# Designing a Minibinder for a Lysine-Rich Helical Surface

A single glutamate sits among lysines, an arginine and a few greasy side chains on the surface studied here. It is the one acidic residue of the site, so a binder must satisfy it while also answering the positive charge around it. The target is an RNase H type-1 domain-containing protein from the Microgenomates group, and the binder is an 89-residue minibinder.

Target sequence: MQDISKIYTDGGARGNPGPAAAAFVVLKDGGVLIKHSEFLGIATNNEAEYKALAMALSWLVDNQKLFQNSKISFFLDSELVVRQVTGLYKVKSEKLKLLIIKIKALEKRITDVEIKYNIVRREKNKLADKLVNLKLDENPM

Starting binder sequence: QEEEEEEEEEEELLAALDRLIELLEKRVEEDGDEDEPVDLDDEMIDAMADVYAQLSKLEDENHFEILGWQDLSYKEFIEKLKKYKEENQ

A model of the two together, with the target as the first chain:
Amino acid sequence: MQDISKIYTDGGARGNPGPAAAAFVVLKDGGVLIKHSEFLGIATNNEAEYKALAMALSWLVDNQKLFQNSKISFFLDSELVVRQVTGLYKVKSEKLKLLIIKIKALEKRITDVEIKYNIVRREKNKLADKLVNLKLDENPM
Amino acid sequence: QEEEEEEEEEEELLAALDRLIELLEKRVEEDGDEDEPVDLDDEMIDAMADVYAQLSKLEDENHFEILGWQDLSYKEFIEKLKKYKEENQ
């Protein structure tokens, strides 16, 4: 019953704003369950980080029965995003307010699992970071 | 069964809209200026998220338009939300 799975997210832009991508990786039972990335067009680094988290949460909404009655730890290397999502920091940006509303809406649809957000060092988020960079390389702009 | 689920979903959406409208009206009552631009606080953001989550169950993406608060006064946003409620009862 106490099964802990991990979801790593990362987002980044080449320029701030600039061409951006988001990615997430789901680890379950000691292996990689899924790797996903998307090109975001032009965005800021913070927007890309938020969109990466939203993308992962959206996936979880659709797949939460795979993790029923367990805990899922999200790992982000963005302190700002984690603290804003958990309510420790106020959000003043109107663009980020919309993203936070969407994230909170997704959280309200995740009822079968317990979610926890964690800040990690960049070197512990290498796979998600690699996916972001590969996606950006595929979309030279 | 299917009708019962649809009625429950409609009731949840209307309740979420009522909560959001109540928060906005309370702010106007407390601060006295319905013509000010909407400035969402944390409680309003949570209420917006409730409405957003309920709207996500609908197949028509046009419904999300009702949550556009930017560049609106409290009066305009409240009126838009109330009009949506009346049209979808």

The structures and the verdicts are all computed: a model judges each interface, and nothing here has been measured.

The glutamate is the target's Glu94. Nearby, the target's helices present Lys97, Lys104, Lys108 and Arg109, with Leu98, Ile101 and Ala105 between them. In the starting design, the binder's Trp69, on a loop, hydrogen-bonds to Glu94 and packs against Lys97, Leu98 and Ile101. Binder helix 2 supplies most of the other contacts. Each candidate below changes two binder residues in the best design so far.

## The Leu40 loop and helix 2

The first candidate is p.Leu40Tyr + p.Met48Pro, and it is strongly disfavored by the calculation. Leu40, on a loop, offers its backbone to Lys97 through a hydrogen bond, while Met48 packs on Ile101 from helix 2. The model no longer places either residue with confidence. Proline fits poorly inside a helix, which may be part of the trouble. The starting design remains the reference.

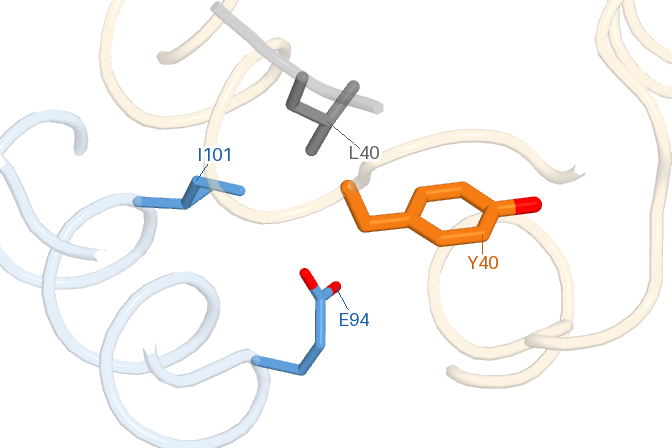
The binder's p.Leu40Tyr, with the old side chain in gray, the new one in orange and target residues Glu94 and Ile101 in blue. Throughout, dashed lines are the polar contacts of just the one model drawn; some don't hold up in repeat predictions, and the text doesn't count them.

Next comes p.Leu40Ile + p.Ile45Leu, whose predicted binding is much weaker. Ile45 sits on helix 2 against Lys97, Ile101 and Lys104. Both substitutions exchange one greasy side chain for another of the same size, yet the predicted placement becomes unreliable. The contacts do not explain so large a drop, and the pair is not kept.

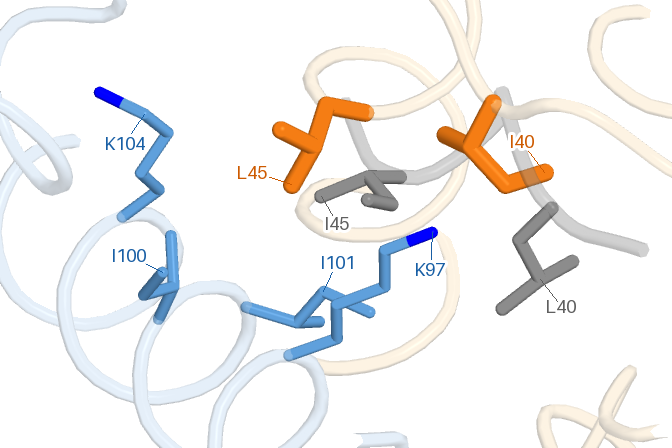
The binder's p.Leu40Ile and p.Ile45Leu near target residues Lys97, Ile100, Ile101 and Lys104.

With p.Asp46Tyr + p.Trp69Val, predicted binding is greatly reduced. Asp46, on helix 2, forms a salt bridge with Lys108, and Trp69 is the loop residue that meets Glu94. The new pose is too uncertain to read. Tyrosine lacks the negative charge that suits Lys108, and valine is far smaller than tryptophan, so lost charge and lost surface are plausible causes. The starting design still leads.

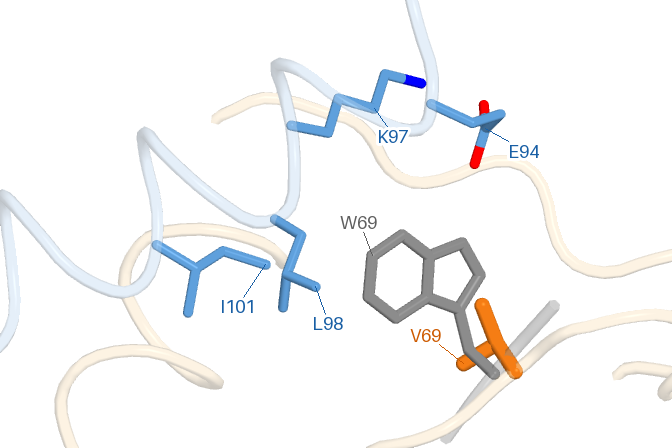
The binder's p.Trp69Val near target residues Glu94, Lys97, Leu98 and Ile101.

The candidate p.Leu40Glu + p.Ala49Phe is a far poorer predicted binder. Ala49 lies on helix 2 against Lys104, Ala105 and Lys108. Phenylalanine is much larger than alanine and may not fit there; the model offers no dependable arrangement for either new residue. The best design so far is unchanged.

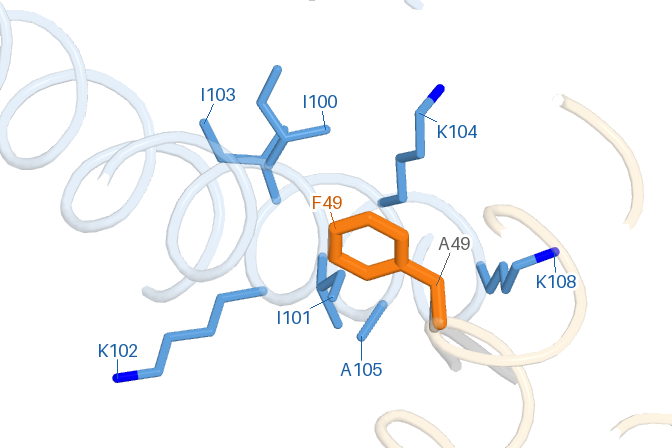
The binder's p.Ala49Phe near target residues Ile100, Ile101, Lys102, Ile103, Lys104, Ala105 and Lys108.

For p.Leu40Trp + p.Ala53Thr, predicted affinity is much lower. Ala53 touches the target's Ala105 from helix 2, and Leu40 holds its backbone bond to Lys97. Neither replacement is confidently positioned, so the contacts cannot say which one does the harm. Both are dropped.

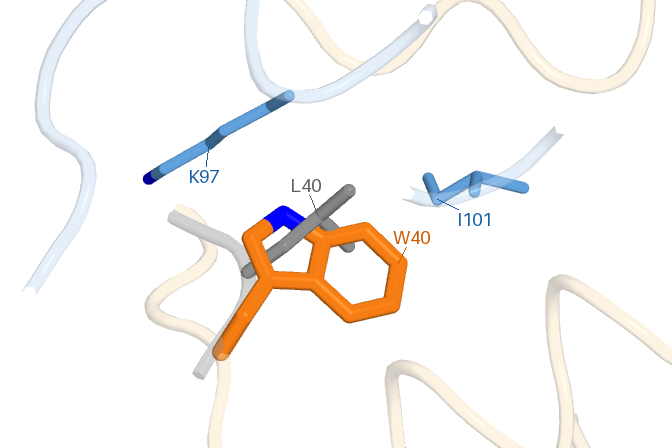
The binder's p.Leu40Trp near target residues Lys97 and Ile101.

## The acidic side of helix 2 and its surroundings

The candidate p.Asp46Glu + p.Tyr52Leu is favored by the calculation, and becomes the best design so far. Glu46 keeps the salt bridge with Lys108 and adds one with Lys104, which it also packs against. Glutamate carries the same charge as aspartate on a longer side chain, which may help it serve both lysines. Leu52 keeps all the contacts of Tyr52, with Ile101, Lys102 and Ala105. Elsewhere, the binder's Phe64 now packs on Lys102. The two substitutions arrive together, so neither can claim the gain.

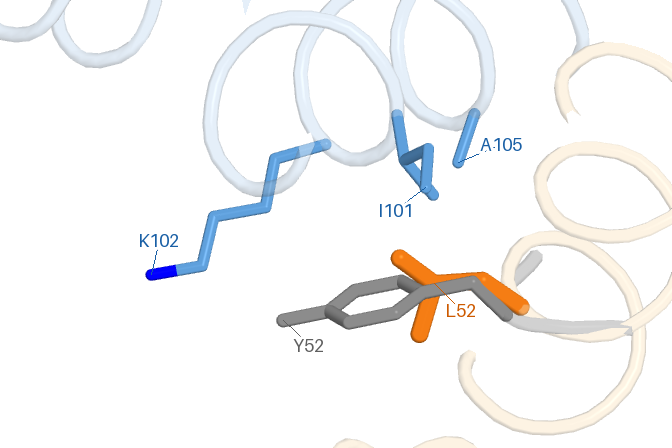
The binder's p.Tyr52Leu near target residues Ile101, Lys102 and Ala105.

In p.Ile45Glu + p.Asp71Arg, predicted binding is much weaker. Ile45 packs on Lys97, Ile101 and Lys104, whereas Asp71, on a loop, has no lasting contact with the target. The model loses its grip on the pose. A charged glutamate is a poor match for greasy Ile101, although lysines lie close by. The previous best carries on.

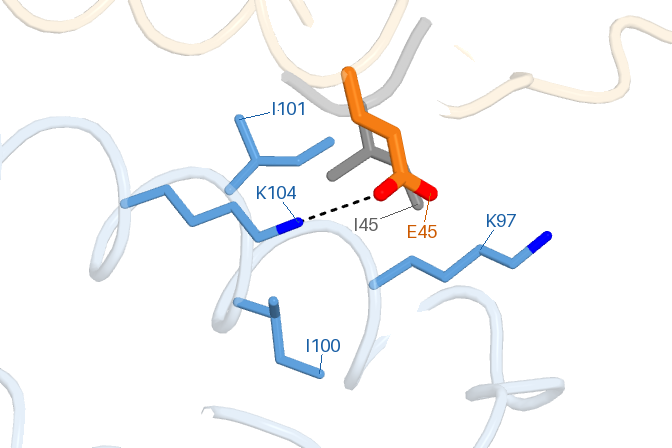
The binder's p.Ile45Glu near target residues Lys97, Ile100, Ile101 and Lys104.

The candidate p.Leu40Phe + p.Phe64Ile is a poorer predicted binder. Phe40 keeps the backbone hydrogen bond to Lys97 and even gains packing on Ile101. On helix 3, however, Ile64 no longer holds the contact with Lys102 that Phe64 made. That loss may outweigh the gain, but the pair cannot be separated, and it is set aside.

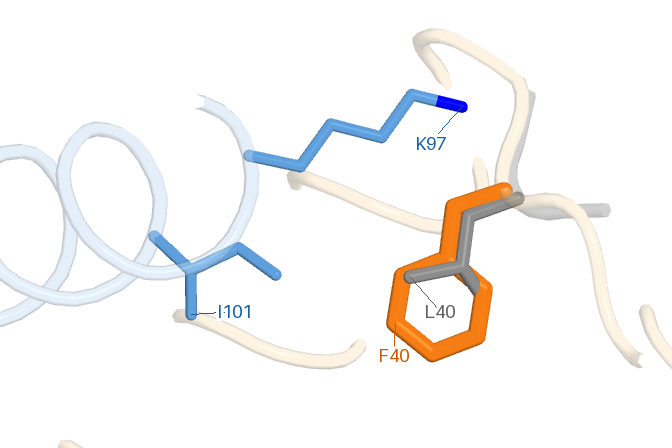
The binder's p.Leu40Phe near target residues Lys97 and Ile101.

With p.Asp50Tyr + p.Ser56Arg, predicted binding is reduced. Asp50, on helix 2, packs on Lys108 and forms a salt bridge with it; Tyr50 keeps only the packing. Ser56, further along the helix, touches Arg109, and Arg56 still does, but as one positive charge beside another. Ala49 also loses its contact with Lys108. Poorer charge matching is the likely reason, and the best design so far stands.

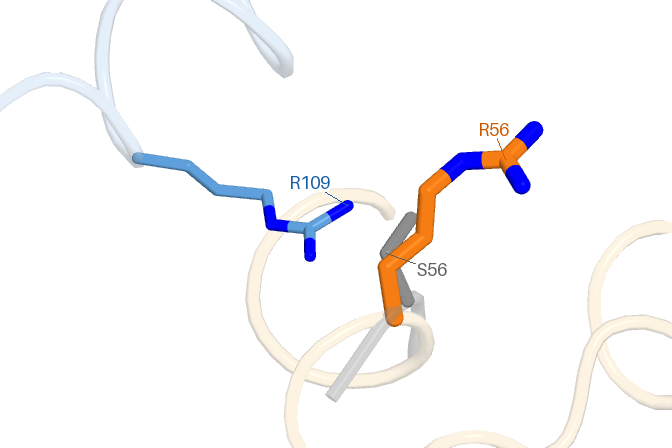
The binder's p.Ser56Arg near target residue Arg109.

## The alanine positions and the Trp69 loop

The candidate p.Ala53Glu + p.Trp69Asn is heavily disfavored by the calculation. In the current best, Ala53 packs on Ala105 and Lys108, and Trp69 on Lys97, Leu98 and Ile101. No trustworthy pose replaces these contacts. Asparagine is smaller and more polar than tryptophan, so it probably covers the greasy residues less well. Neither substitution is retained.

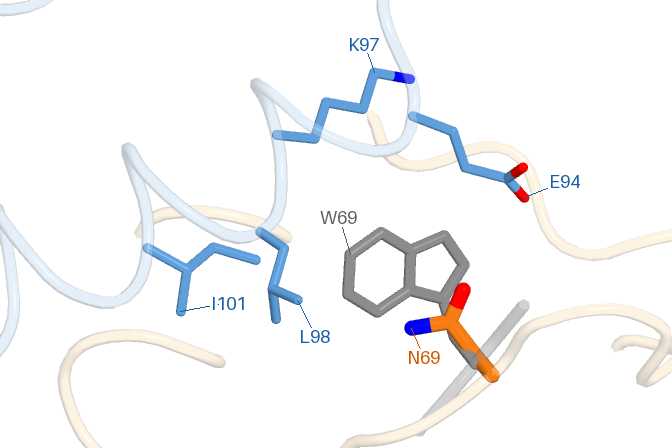
The binder's p.Trp69Asn near target residues Glu94, Lys97, Leu98 and Ile101.

For p.Ile45Val + p.Asp71Phe, predicted affinity is far lower. Val45 keeps its contact with Lys104 but gives up those with Lys97 and Ile101. Phe71 gains Glu94 and Leu98, and the binder's Leu67 gains Ile101. Meanwhile, Leu40 loses its backbone bond to Lys97, and Trp69 lets go of Lys97 and Leu98. The new contacts seem not to repay the old ones. The earlier design is kept.

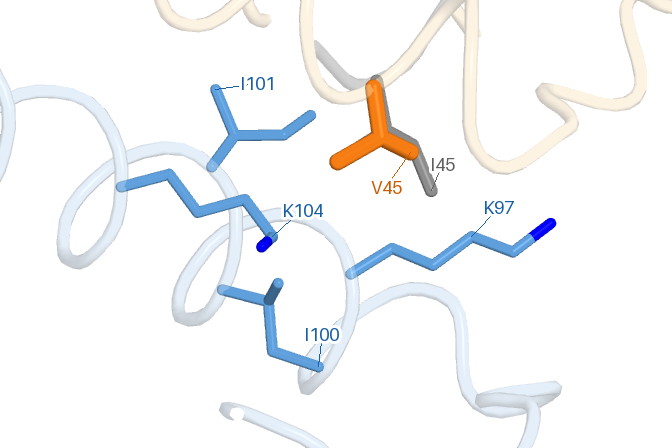
The binder's p.Ile45Val near target residues Lys97, Ile100, Ile101 and Lys104.

In p.Glu46Pro + p.Ala53Met, predicted binding is sharply reduced. Pro46 has only a faint touch on Lys108 where Glu46 had salt bridges with Lys104 and Lys108. Met53 keeps Ala105 and Lys108 and adds Arg109, but Ile45, Ala49 and Ser56 each lose a contact. The missing negative charge is a likely contributor. The best design so far does not change.

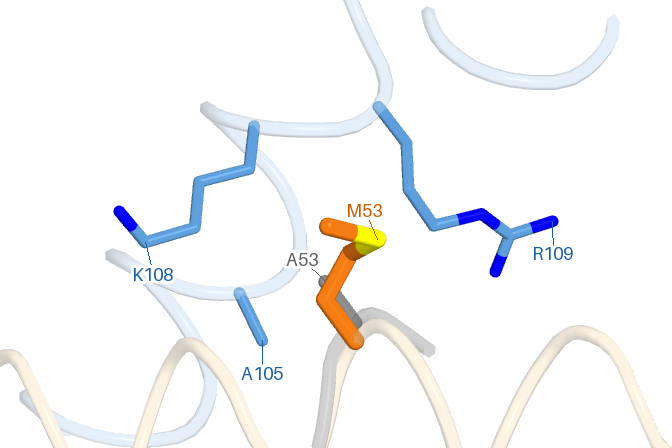
The binder's p.Ala53Met near target residues Ala105, Lys108 and Arg109.

The candidate p.Met48Ile + p.Ser56Asp is a much poorer predicted binder. Met48 packs on Ile101 and Ser56 on Arg109. Isoleucine is still greasy, and aspartate should suit an arginine, yet the model cannot settle either residue. The contacts leave this result unexplained, and the pair is discarded.

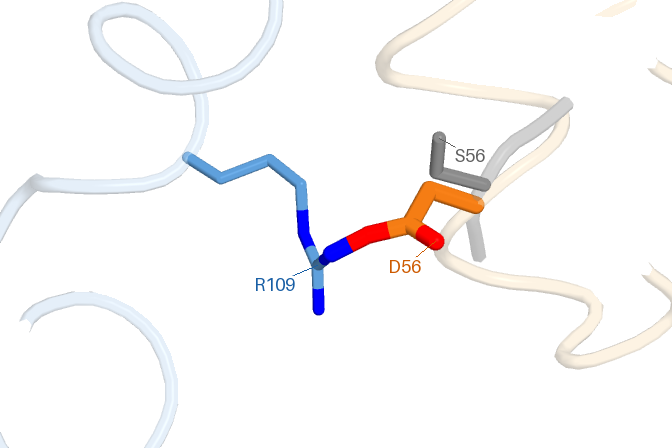
The binder's p.Ser56Asp near target residue Arg109.

With p.Ala49Lys + p.Leu52Phe, predicted binding is far weaker. Ala49 packs on Lys104 and Lys108, and Leu52 on Ile101, Lys102 and Ala105. The replacements have no reliable pose. Lys49 would bring a positive charge towards two lysines, a plausible source of repulsion. Both positions keep their earlier residues.

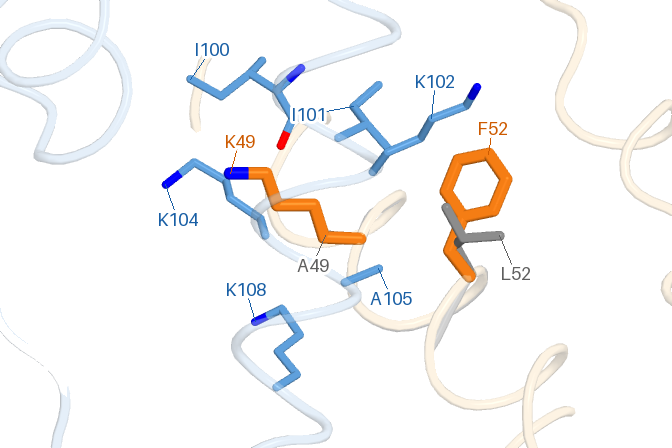
The binder's p.Ala49Lys and p.Leu52Phe near target residues Ile100, Ile101, Lys102, Lys104, Ala105 and Lys108.

## Beyond the central contacts

The candidate p.Glu9Leu + p.Gln54Leu has stronger predicted binding and becomes the best design so far. Residue 9 is on helix 1 and residue 54 on helix 2, and neither has a steady contact with the target before or after the change. The contacts therefore do not explain the improvement, nor show which leucine matters.

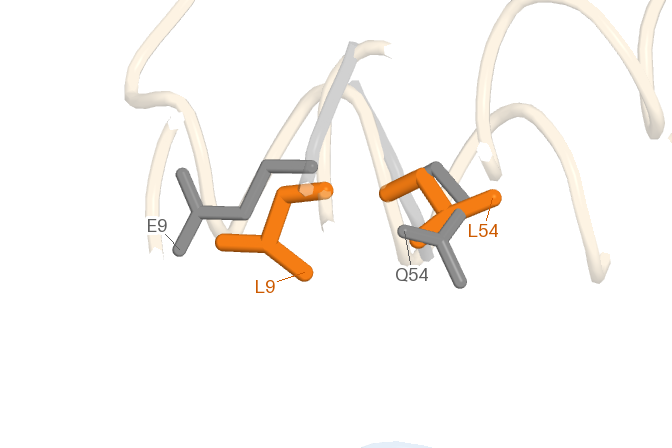
The binder's p.Glu9Leu and p.Gln54Leu, with no target residue close enough to be drawn.

For p.Lys57Gln + p.Gln70Tyr, predicted binding is weaker. Gln57, on helix 2, still packs on Arg109 as Lys57 did. On the loop, Tyr70 packs on Glu94, where Gln70 had only a glancing contact with Glu94 and Lys95. Nothing in these contacts accounts for the decline, and the substitutions are not adopted.

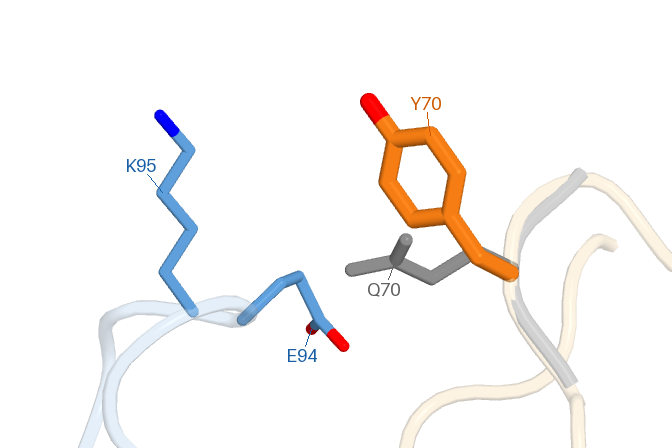
The binder's p.Gln70Tyr near target residues Glu94 and Lys95.

The candidate p.Asp50Ser + p.Ala53Leu is strongly disfavored by the calculation. Asp50 pairs its charge with Lys108, and Ala53 packs on Ala105 and Lys108. The model gives no firm position for Ser50 or Leu53. Serine has no charge to offer Lys108, which may explain part of the fall. The reference design stays in place.

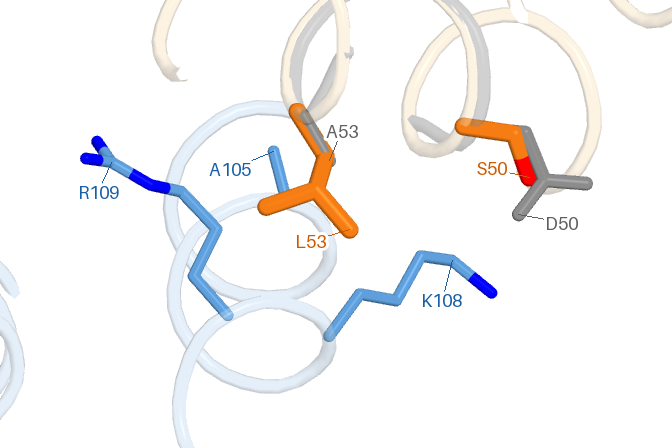
The binder's p.Asp50Ser and p.Ala53Leu near target residues Ala105, Lys108 and Arg109.

## What this target wants from a binder

The best design overall is the one carrying p.Glu9Leu, p.Asp46Glu, p.Tyr52Leu and p.Gln54Leu, and it is a better predicted binder than the start.

Final binder sequence: QEEEEEEELEEELLAALDRLIELLEKRVEEDGDEDEPVDLDDEMIEAMADVLALLSKLEDENHFEILGWQDLSYKEFIEKLKKYKEENQ

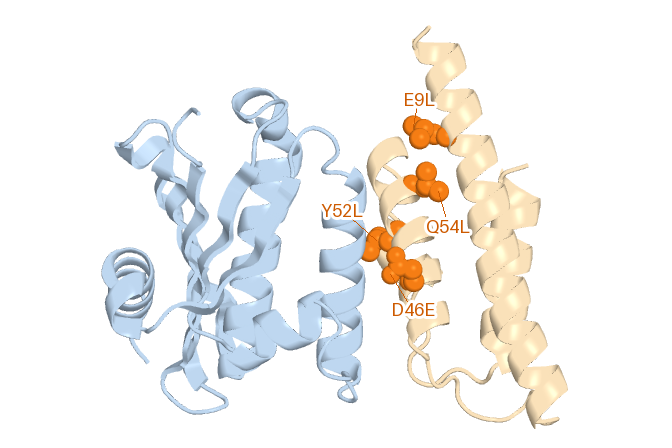
The whole final complex, with the target in pale blue, the binder in pale orange and the side chains that differ from the start as orange spheres.

The predictions favor negative charge facing the target's lysines: glutamate at binder position 46, reaching Lys104 and Lys108, and aspartate at 50, paired with Lys108. Every uncharged replacement tried at either position belongs to a weaker candidate.

They also favor greasy side chains around Ile101, with isoleucine at 45, methionine at 48 and leucine at 52. Tryptophan at 69 covers Leu98 and Ile101 while bonding to Glu94, and both smaller replacements come with large losses. Leucine at 40 is best left alone, although its known bond comes from the backbone.

At 49 and 53, alanine is the safe choice, since every larger side chain tried there accompanies a large drop. Serine at 56 also outranks both charged alternatives. The things to avoid are proline within helix 2 and added positive charge beside the lysines and Arg109.

These lessons keep some doubt, because every candidate changes two residues at once. The gain that comes with the leucines at 9 and 54 is a reminder that contacts do not account for everything the model rewards.